The starting design is an antibody Fv placed against a y4mF family transcriptional regulator from Eubacteriales, or possibly one domain of that protein. All structures and outcomes here come from computation, not from an assay.

Target: MLASVKNDKVKIGDNLRIVREEKSLTQEKLAEKMDVDRQTVYRMEKGNYSMETFLVATLVLKVNLQDLLPKRYVHIEAEKSESQVDNICNEIRQMPEQDQAFVVGAMQNAKEYLEFTKKQKH

Starting design: VH: QVQLVQSGGEVKKPGASVKVSCKASGYTFTDHQISWVRQAPGQGLEWMGWINPEDGSTNYEQKFQGRVTMTTDTSTGTAYMELRSLTSDDTAVYYCARKLSLKGLRGRRIEGDVWGQGTTVTVSS VL: DIQLTQSPDSLAVSLGERATINCKSSQSLLYESIGISMLAWYQQKPGQPPKLLIYWASNRASGVPDRFSGSGSGTDFTLTISSLQAEDVAVYYCQQNYGLGLTFGGGTKVDIK

The predicted pose of the binder on its target:
């Protein structure tokens, strides 16, 4: 329904504001990077933007489109089938490099063991 | 292990400048921002500004705008804070702290998960 | 600018008793689209840098004992120490990082009665 999509645009605009603020950018600085005036950024963050303005913002902010969209626009089956693995991978990426190496090593050992046990059954 | 190691204490005369360093280790320096916070003797914490090492962008607290310059050297993983036109009111311990940016959905962030040990700056006439 | 008002300024609590510290923000710290309030609590002991206790109003930082808990959303926040220990004698600060700015509360000194 068109009315619910307009509400989604408002949510997407607010998510763009959150990303801009996470990157410590003022509306004026983001507007400079986008080659638009500050009012365009202000209106965008309130849900009033063209597709072109939206796409330019995502490129400048280097943010994935999936991170801006409400969940109903993301493929549920792909997201659900991978969500647990994706969560673990994201947790590993947040770790210091030495901890990452430890966890990855443990995962490799477990994988080798599982492959060994499958080979034994044949 | 993530660490922020700051330069040693300094004694300055009024009107001088001070430049404090903060060397980061144990993480990818350009992934996270550095905040500078000071604390005068017997006083609370006062935020001075942020720097984003990815592109050198800064955001200074209004009180310090025009007197502070924050920079980074990405080749050494070091952040710098320079405060000019010092007065006795600038006598404080100066801290650097990491602003952790979690990657993933919705730009979550955690301020001050790691702090430097502090740098004492004394301004005396 | 967002101002944070801590209360009380100082607090004396008997060992093993509950300590409660309040922080009030002049405006909402809630990012509504993601449901996160951008408030943190720090502990600082003399001669040491601050230590992060709580982030996003209620999430305990790694290595922080279970007796520390945070609550609240929007403008009114509380740090609770359920059973005060001797090592908890410190100054406690709330801190906001909503938007582009960052401010600290004035601090609350916690002592043993």
């Amino acid at each position: 329904m068109l009315a619910s999509v307009k509400n989604d645009k408002v949510k997407i605009g607010d998510n763009l504001r959150i990303v801009r603020e996470e990157k410590s950018l003022t509306q004026e600085k983001l507007a400079e990077k986008m080659d638009v005036d500050r009012q365009t950024v202000y209106r965008m963050e309130k849900g009033n933007y063209s597709m072109e303005t939206f796409l330019v913002a995502t490129l400048v902010l280097k943010v994935n489109l999936q991170d801006l969209l409400p969940k109903r626009y993301v493929h549920i089956e792909a997201e659900k089938s991978e969500s647990q693995v994706d969560n673990i991978c994201n947790e590993i990426r947040q770790m210091p490099e030495q901890d990452q190496a430890f966890v990855v090593g443990a995962m490799q050992n477990a994988k080798e063991y599982l492959e060994f046990t499958k080979k034994q059954k044949h | 292990q993530v660490q922020l190691v700051q330069s040693g204490g300094e004694v300055k005369k009024p009107g001088a400048s001070v430049k404090v360093s903060c060397k980061a280790s144990g993480y990818t320096f350009t992934d996270h921002q550095i905040s500078w916070v000071r604390q005068a003797p017997g006083q609370g914490l006062e935020w001075m500004g942020w720097i984003n090492p990815e592109d050198g962008s800064t955001n200074y607290e209004q009180k310090f705008q025009g007197r502070v310059t924050m920079t980074t050297d990405t080749s050494t993983g070091t952040a710098y804070m320079e405060l000019r036109s010092l007065t006795s009111d600038d006598t404080a311990v100066y801290y650097c702290a990491r602003k952790l940016s979690l990657k993933g959905l919705r730009g979550r962030r955690i301020e001050g998960d790691v702090w430097g040990q502090g740098t004492t700056v004394t301004v005396s006439s | 600018d967002i101002q944070l008002t801590q209360s009380p300024d100082s607090l004396a609590v008997s060992l093993g008793e509950r300590a409660t510290i309040n922080c009030k923000s002049s405006q909402s710290l809630l990012y509504e689209s993601i449901g996160i309030s951008m408030l943190a609590w720090y502990q600082q002991k003399p001669g040491q840098p601050p230590k992060l206790l709580i982030y996003w109003a209620s999430n305990r930082a790694s290595g922080v004992p279970d007796r520390f808990s945070g609550s609240g959303s929007g403008t009114d926040f509380t740090l609770t120490i359920s059973s005060l220990q001797a090592e908890d004698v410190a100054v406690y600060y709330c801190q906001q990082n909503y938007g582009l700015g960052l401010t600290f509360g004035g601090g609350t000194k916690v002592d043993i009665k």

Numbering runs sequentially along each chain. Binder residues carry the prefix VH or VL, and unprefixed residues belong to the target.

The Fv sits over a target helix and the loop that follows it. In CDR-L1, VL S33 hydrogen bonds to D14 and N15, VL I34 rests on I18, and VL Y31 lies against R17 and I18 while hydrogen bonding to E21. In CDR-L3, VL Y98 hydrogen bonds to R17, and VL L100 covers E21 and the loop residues S24, L25 and T26.

The heavy chain converges on E22: VH Q33 and VH K99 bond to its backbone, VH S101 adds a hydrogen bond, and VH R109 forms a salt bridge. VH Q33 also reaches S24. Farther out, VH D55 pairs with K33, and VH R106 bonds to the backbone of D67 and L69. Each round makes substitutions in the template, the best design so far, and is judged against it.

## Round 1: VH L102I

VH L102, in CDR-H3, has no lasting contact with the target. If VH L102I is applied, predicted binding stays about flat. The isoleucine only grazes E22. Moving a branch within a hydrophobic side chain probably matters little where so little is touched. The template is unchanged.

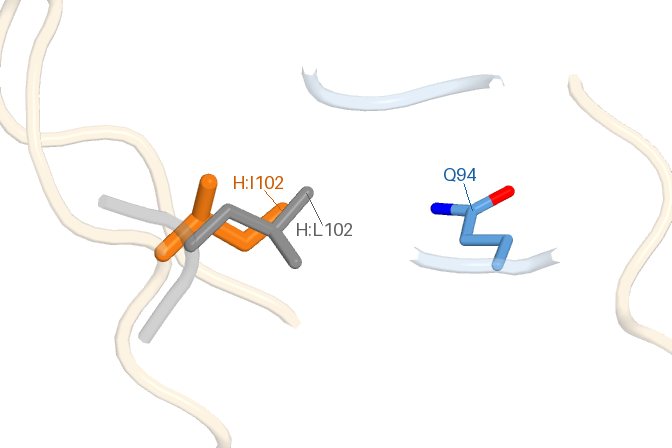
VH L102I is shown with target Q94, with the old side chain in gray, the new one in orange and the target in blue. The close-ups each come from a single predicted structure, whose polar contacts are dashed; only those that persist from model to model count as bonds in the text.

## Round 2: VH E54D, VH K103P and VL Y98A

VH E54, in CDR-H2, brushes K23 and K62. VH K103, in CDR-H3, has no regular partner, while VL Y98 hydrogen bonds to R17. Evaluated together, the three substitutions hurt predicted binding severely, and the variant has no reliable placement on the target.

Alanine removes the tyrosine's ring and hydroxyl, proline restricts the backbone, and aspartate shortens an acid's reach. Any of these could contribute, and this round cannot separate them. None is kept.

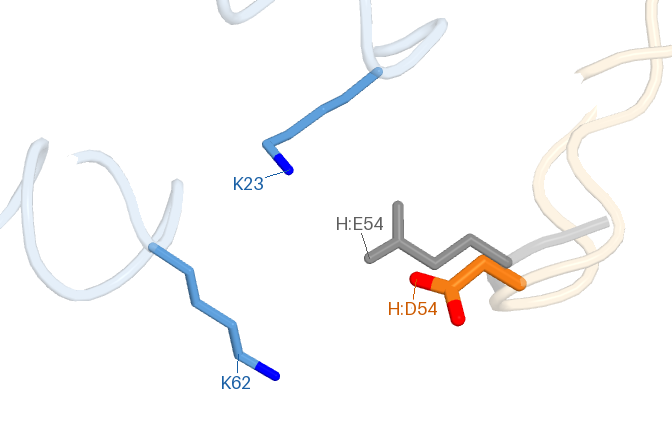
VH E54D is shown with target K23 and K62.

## Round 3: VL G99K

VL G99 lies between VL Y98 and VL L100 and makes only glancing contact with E21. Should VL G99K be made, recognition of the target is predicted to deteriorate sharply, with no dependable bound arrangement.

A lysine near a glutamate looks attractive on charge alone. However, glycine fits tight spaces and permits backbone angles that other residues resist, and CDR-L3 may need either property here. The glycine stays.

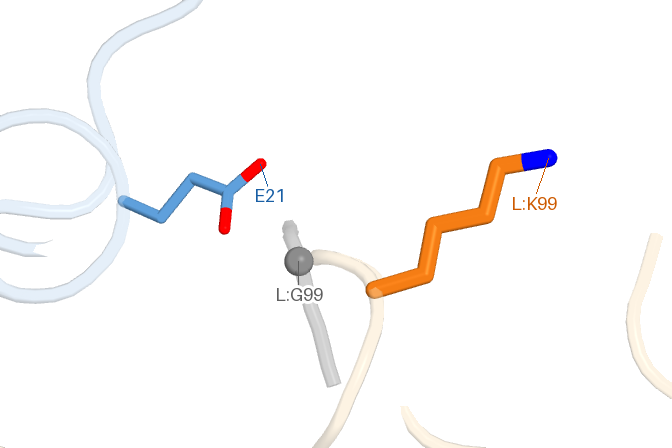
VL G99K is shown near target E21, with the variant laid onto the earlier design's pose.

## Round 4: VH G26E

VH G26, in CDR-H1, does not engage the target. Following VH G26E, modelled binding is essentially unaltered. The glutamate finds no consistent partner either, so this position probably has room for a charged side chain but nothing to offer it. The substitution is not carried forward.

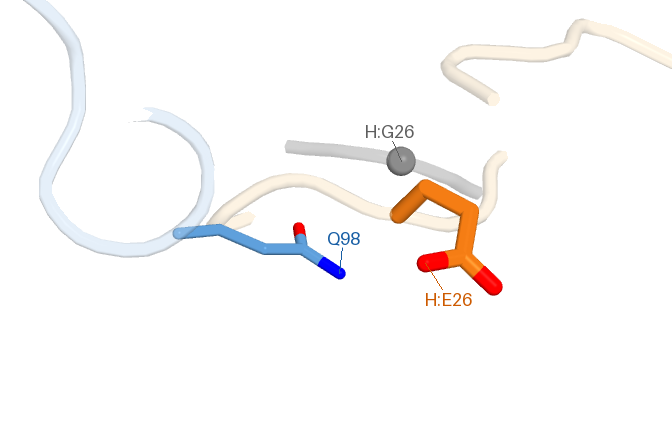
VH G26E is shown with target Q98.

## Round 5: VH I110F

VH I110 belongs to CDR-H3 and has no persistent target contact. The predicted interaction of the VH I110F variant gains strength over the template.

The phenylalanine makes no steady contact either, but the Fv shifts on the target. VH L102 now packs against E22 and hydrogen bonds to it through its own backbone, and VH N59 bonds to the backbone of S24. In exchange, VH S101 loses its bond to E22, VH R109 its packing there, and VH R106 its bond to the D67 backbone. The larger ring may act indirectly, by changing how CDR-H3 sits. This variant becomes the template.

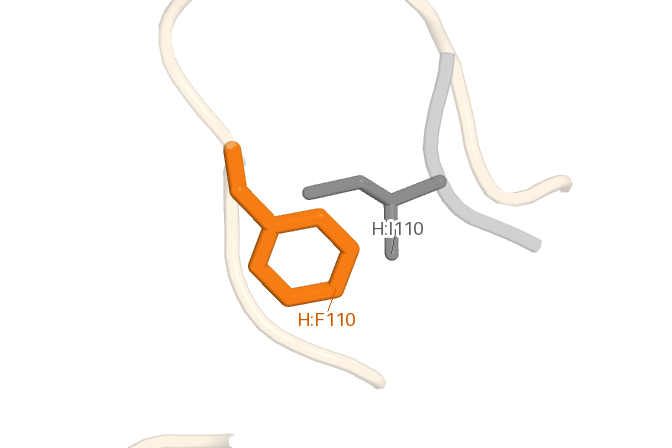
VH I110F is shown with the old binder laid onto the new pose and no target residue close enough to draw.

## Round 6: VL Y98E

VL Y98 still hydrogen bonds to R17. Against the template, the VL Y98E variant loses heavily on predicted affinity, and no trustworthy complex emerges.

Glutamate could in principle pair with arginine, but it lacks the length and flat surface of tyrosine, and it may bring negative charge too near E21. Because this substitution comes alone, it shows that the position is sensitive in its own right. The tyrosine is retained.

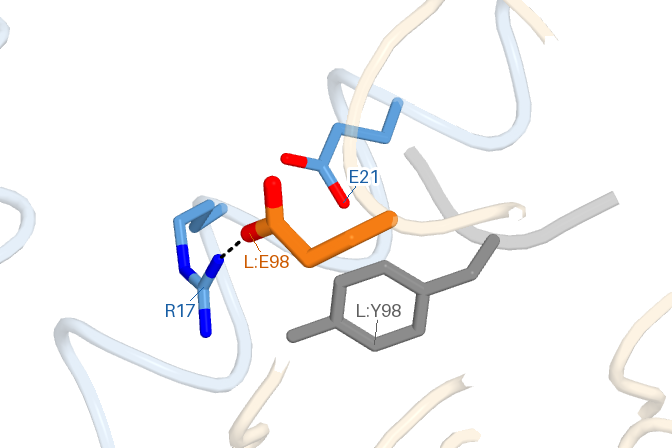
VL Y98E is shown with target R17 and E21.

## Round 7: VL G99A

VL G99, lightly touching E21, is now replaced by alanine. If VL G99A is applied, predicted binding falls steeply, and the Fv's position on the target becomes uncertain.

Alanine adds only a methyl group, so lysine's charge and length cannot be the whole explanation at this position. Both results suggest that the loop needs glycine itself, for its small size or its backbone freedom. The template stands.

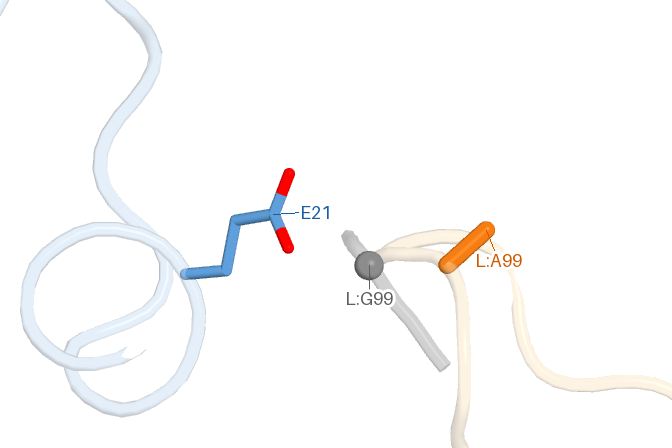
VL G99A is shown near target E21, with the variant laid onto the earlier design's pose.

## Round 8: VL I34L

VL I34 makes hydrophobic contact with I18 on the target helix. On evaluation, VL I34L hurts predicted binding.

Leucine still meets I18, and the losses appear in the heavy chain: VH Q33 gives up its bond to S24, and VH R106 no longer rests against K71 and V74. The different branching may seat the Fv a little differently, although the local contact does not explain the result. Isoleucine remains.

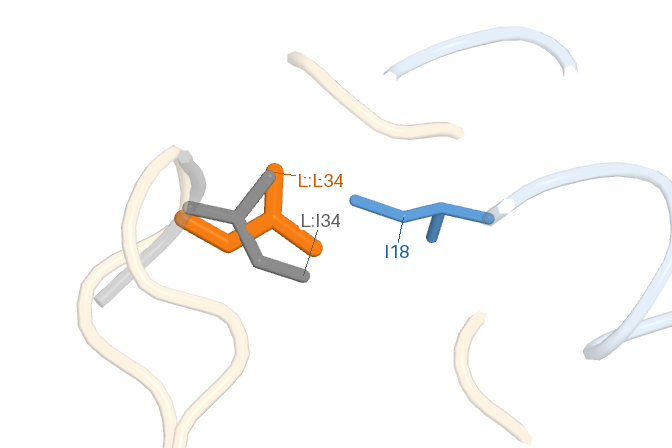
VL I34L is shown with target I18, with the old binder laid onto the new pose.

## Round 9: VL S33N

VL S33 hydrogen bonds to D14 and N15 and also lies against D14. Should VL S33N be made, recognition of the target is expected to improve.

Asparagine keeps both hydrogen bonding partners and adds the backbone of K11. Its amide reaches farther than a serine hydroxyl and has separate donor and acceptor groups, which plausibly suits this polar stretch of helix. Elsewhere, VH W50 settles against S24 and the backbone of VH L105 bonds to D67, while VH R106 leaves K71. The template now carries VH I110F and VL S33N.

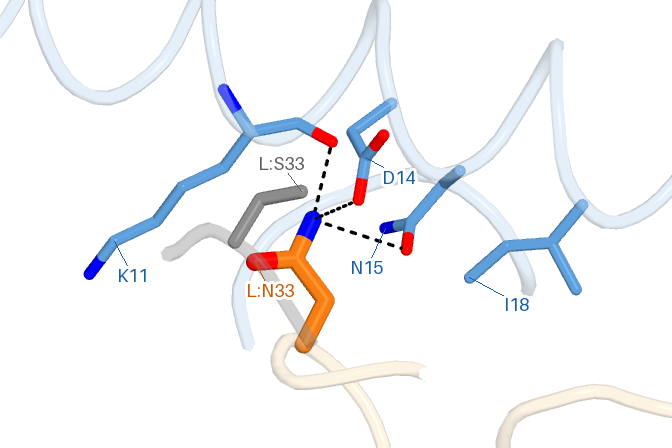
VL S33N is shown with target K11, D14, N15 and I18.

## Round 10: VH D55F

VH D55, in CDR-H2, forms a salt bridge with K33. Following VH D55F, predicted binding is much the same.

The phenylalanine packs against L25 and K33. Lysine has a hydrocarbon stem as well as a charged tip, so it can accommodate either kind of neighbour, and the new packing appears to offset the lost charge pair. The template keeps its aspartate.

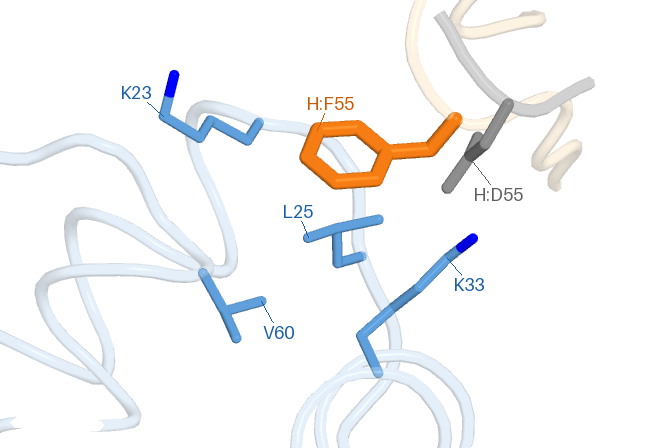
VH D55F is shown with target K23, L25, K33 and V60, with the old binder laid onto the new pose.

## Round 11: VH R106S

In the current template, VH R106 hydrogen bonds to D67 through its own backbone. The modelled interaction of the VH R106S variant loses strength against the template.

Serine also hydrogen bonds to D67, but the neighbouring bond from the VH L105 backbone disappears. Arginine's length or positive charge may help hold this part of CDR-H3 beside the acidic residue. The substitution is dropped.

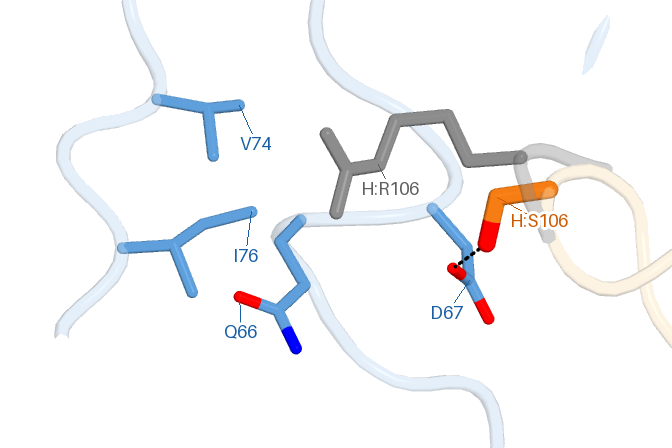
VH R106S is shown with target Q66, D67, V74 and I76.

## Round 12: VL L29I

VL L29 lies in CDR-L1 without a stable target contact. Against the template, the VL L29I variant roughly ties on predicted affinity.

Isoleucine likewise stays off the target. VH S101 regains its bond to E22 and VH L105 packs against I18, yet neither brings a clear benefit. Additional contacts do not necessarily make a better design, and the template is unchanged.

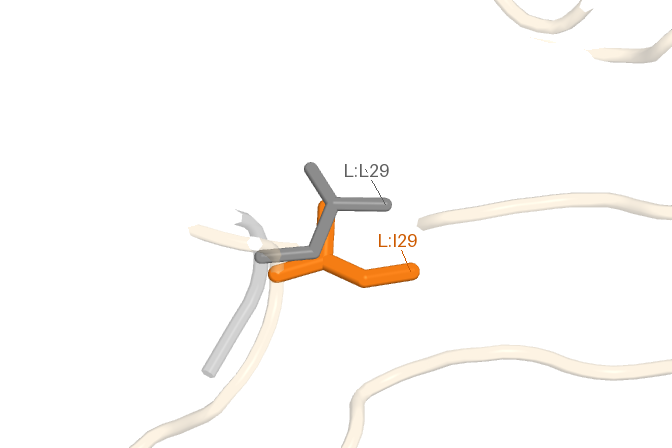
VL L29I is shown with no target residue close enough to draw.

## Round 13: VH T28D, VL Y98E and VL L100V

VH T28, in CDR-H1, has no regular target partner. VL Y98 bonds to R17, and VL L100 spreads across E21, S24, L25 and T26. If all three substitutions are applied, predicted binding drops drastically, leaving no credible docked structure.

VL Y98E had a similar effect alone on this same template's predecessor, so it could account for the result. The shorter valine might also cover the target loop less well, but neither it nor VH T28D can be judged separately. All three are discarded.

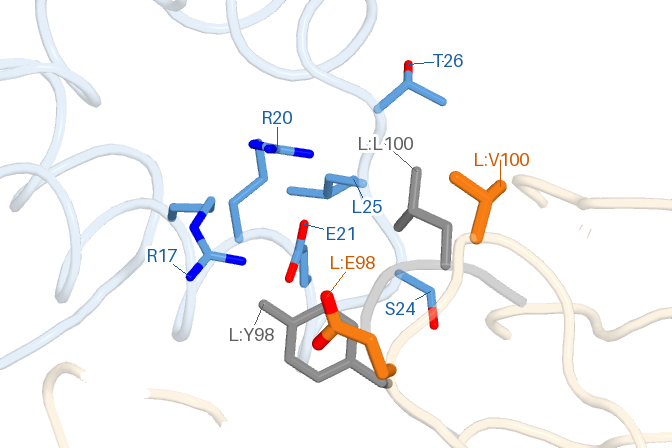
VL L100V and VL Y98E are shown with target R17, R20, E21, S24, L25 and T26, with the variant laid onto the earlier design's pose.

## Round 14: VH R109D

VH R109 began with a salt bridge to E22 but has no steady target contact in this template. When evaluated, VH R109D hurts predicted binding.

The aspartate has no partner either. VH S101 bonds to E22, while the backbones of VH L105 and VH R106 both release D67. Reversing the charge may reshape CDR-H3, or be unfavourable near acidic E22 when nothing compensates. The template stays as it is.

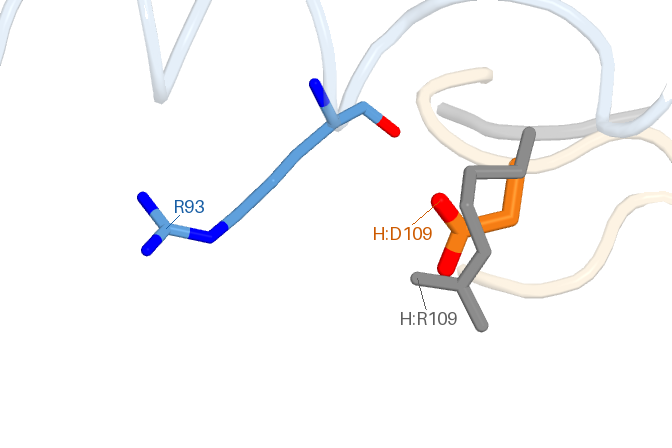
VH R109D is shown with target R93, with the old binder laid onto the new pose.

## Round 15: VH D55F, VH R109D and VL M38K

VH D55 pairs with K33, VH R109 has no steady partner, and VL M38, in CDR-L1, just skims E22. Should these three substitutions be made together, recognition of the target is predicted to improve.

VL K38 forms a salt bridge with E22, and VH F55 packs against L25, K33 and V60. VH D109 remains off the target, and the same backbone bonds to D67 are lost as in round 14. Alone, VH D55F was neutral and VH R109D was unfavourable, which makes the new salt bridge a tempting explanation. But VL M38K has not been tested alone, and the substitutions may depend on one another, so the gain belongs to the combination. All three enter the template.

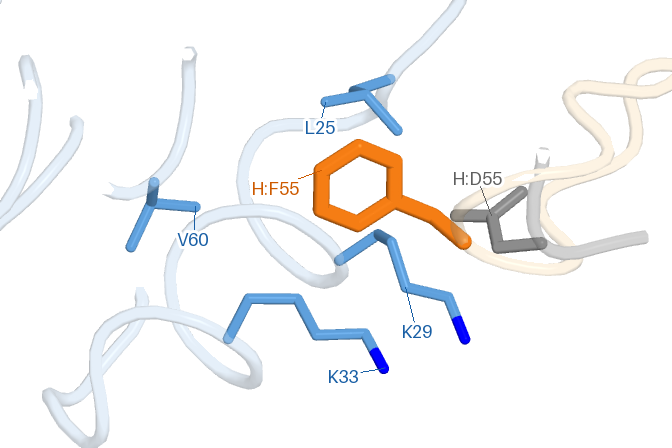
VH D55F is shown with target L25, K29, K33 and V60.

## Round 16: VL Y98D

VL Y98 holds its hydrogen bond to R17 in the new template. Following VL Y98D, predicted binding is greatly reduced.

Aspartate forms no bond to R17 and merely brushes E21, while VL L100 loses its packing against E21, S24 and L25. Alanine, glutamate and aspartate all lack tyrosine's ring and reach, so the common cause may be a loss of both the R17 bond and support for CDR-L3. The tyrosine stays.

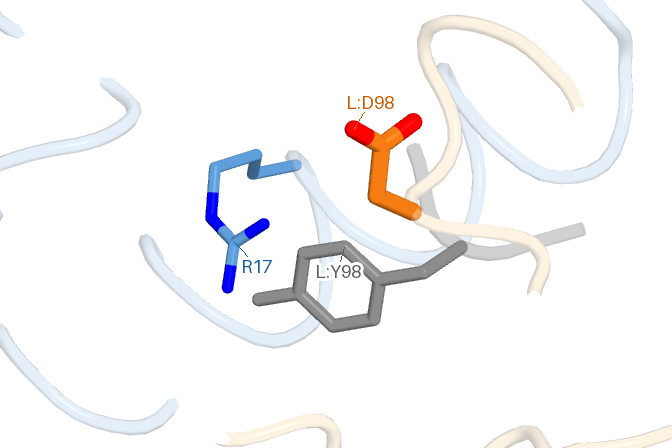
VL Y98D is shown with target R17.

## The final design and the target's preferences

The best design comes from round 15 and carries VH D55F, VH R109D, VH I110F, VL S33N and VL M38K. Its predicted binding is far better than that of the start, and its interface is modelled with confidence.

Final design: VH: QVQLVQSGGEVKKPGASVKVSCKASGYTFTDHQISWVRQAPGQGLEWMGWINPEFGSTNYEQKFQGRVTMTTDTSTGTAYMELRSLTSDDTAVYYCARKLSLKGLRGRDFEGDVWGQGTTVTVSS VL: DIQLTQSPDSLAVSLGERATINCKSSQSLLYENIGISKLAWYQQKPGQPPKLLIYWASNRASGVPDRFSGSGSGTDFTLTISSLQAEDVAVYYCQQNYGLGLTFGGGTKVDIK

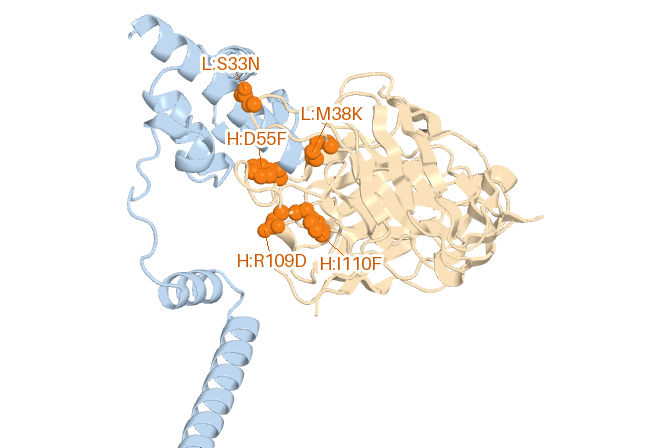
The whole final complex is shown with the target in pale blue, the binder in pale orange and the side chains that differ from the start as orange spheres.

Along the target helix, the predictions favor an amide at VL 33 for N15 and the K11 backbone, isoleucine at VL 34 against I18, and tyrosine at VL 98 for R17. VL Y31 and VH L105 add packing around I18. At the helix's acidic end, the best design offers lysines: VL K38 pairs with E22, and VH K99 bonds to the backbone of E21 and E22.

The following loop is covered by VL L100, with hydrogen bonds to S24 from VH W50, VH S57 and VH K99. VH 55 accepts either an acid for K33 or an aromatic ring against L25, K33 and V60. At the edges, VH E54 pairs with K62, and VH R106, preferred over serine, reaches the backbone of Q66 and L69. Phenylalanine at VH 110 is favored without steady contact of its own.

The predictions argue most strongly against putting an acid at VL 98 or giving VL 99 a side chain, even a methyl group. They also disfavor leucine at VL 34, and aspartate at VH 109 unless it comes with its round 15 companions.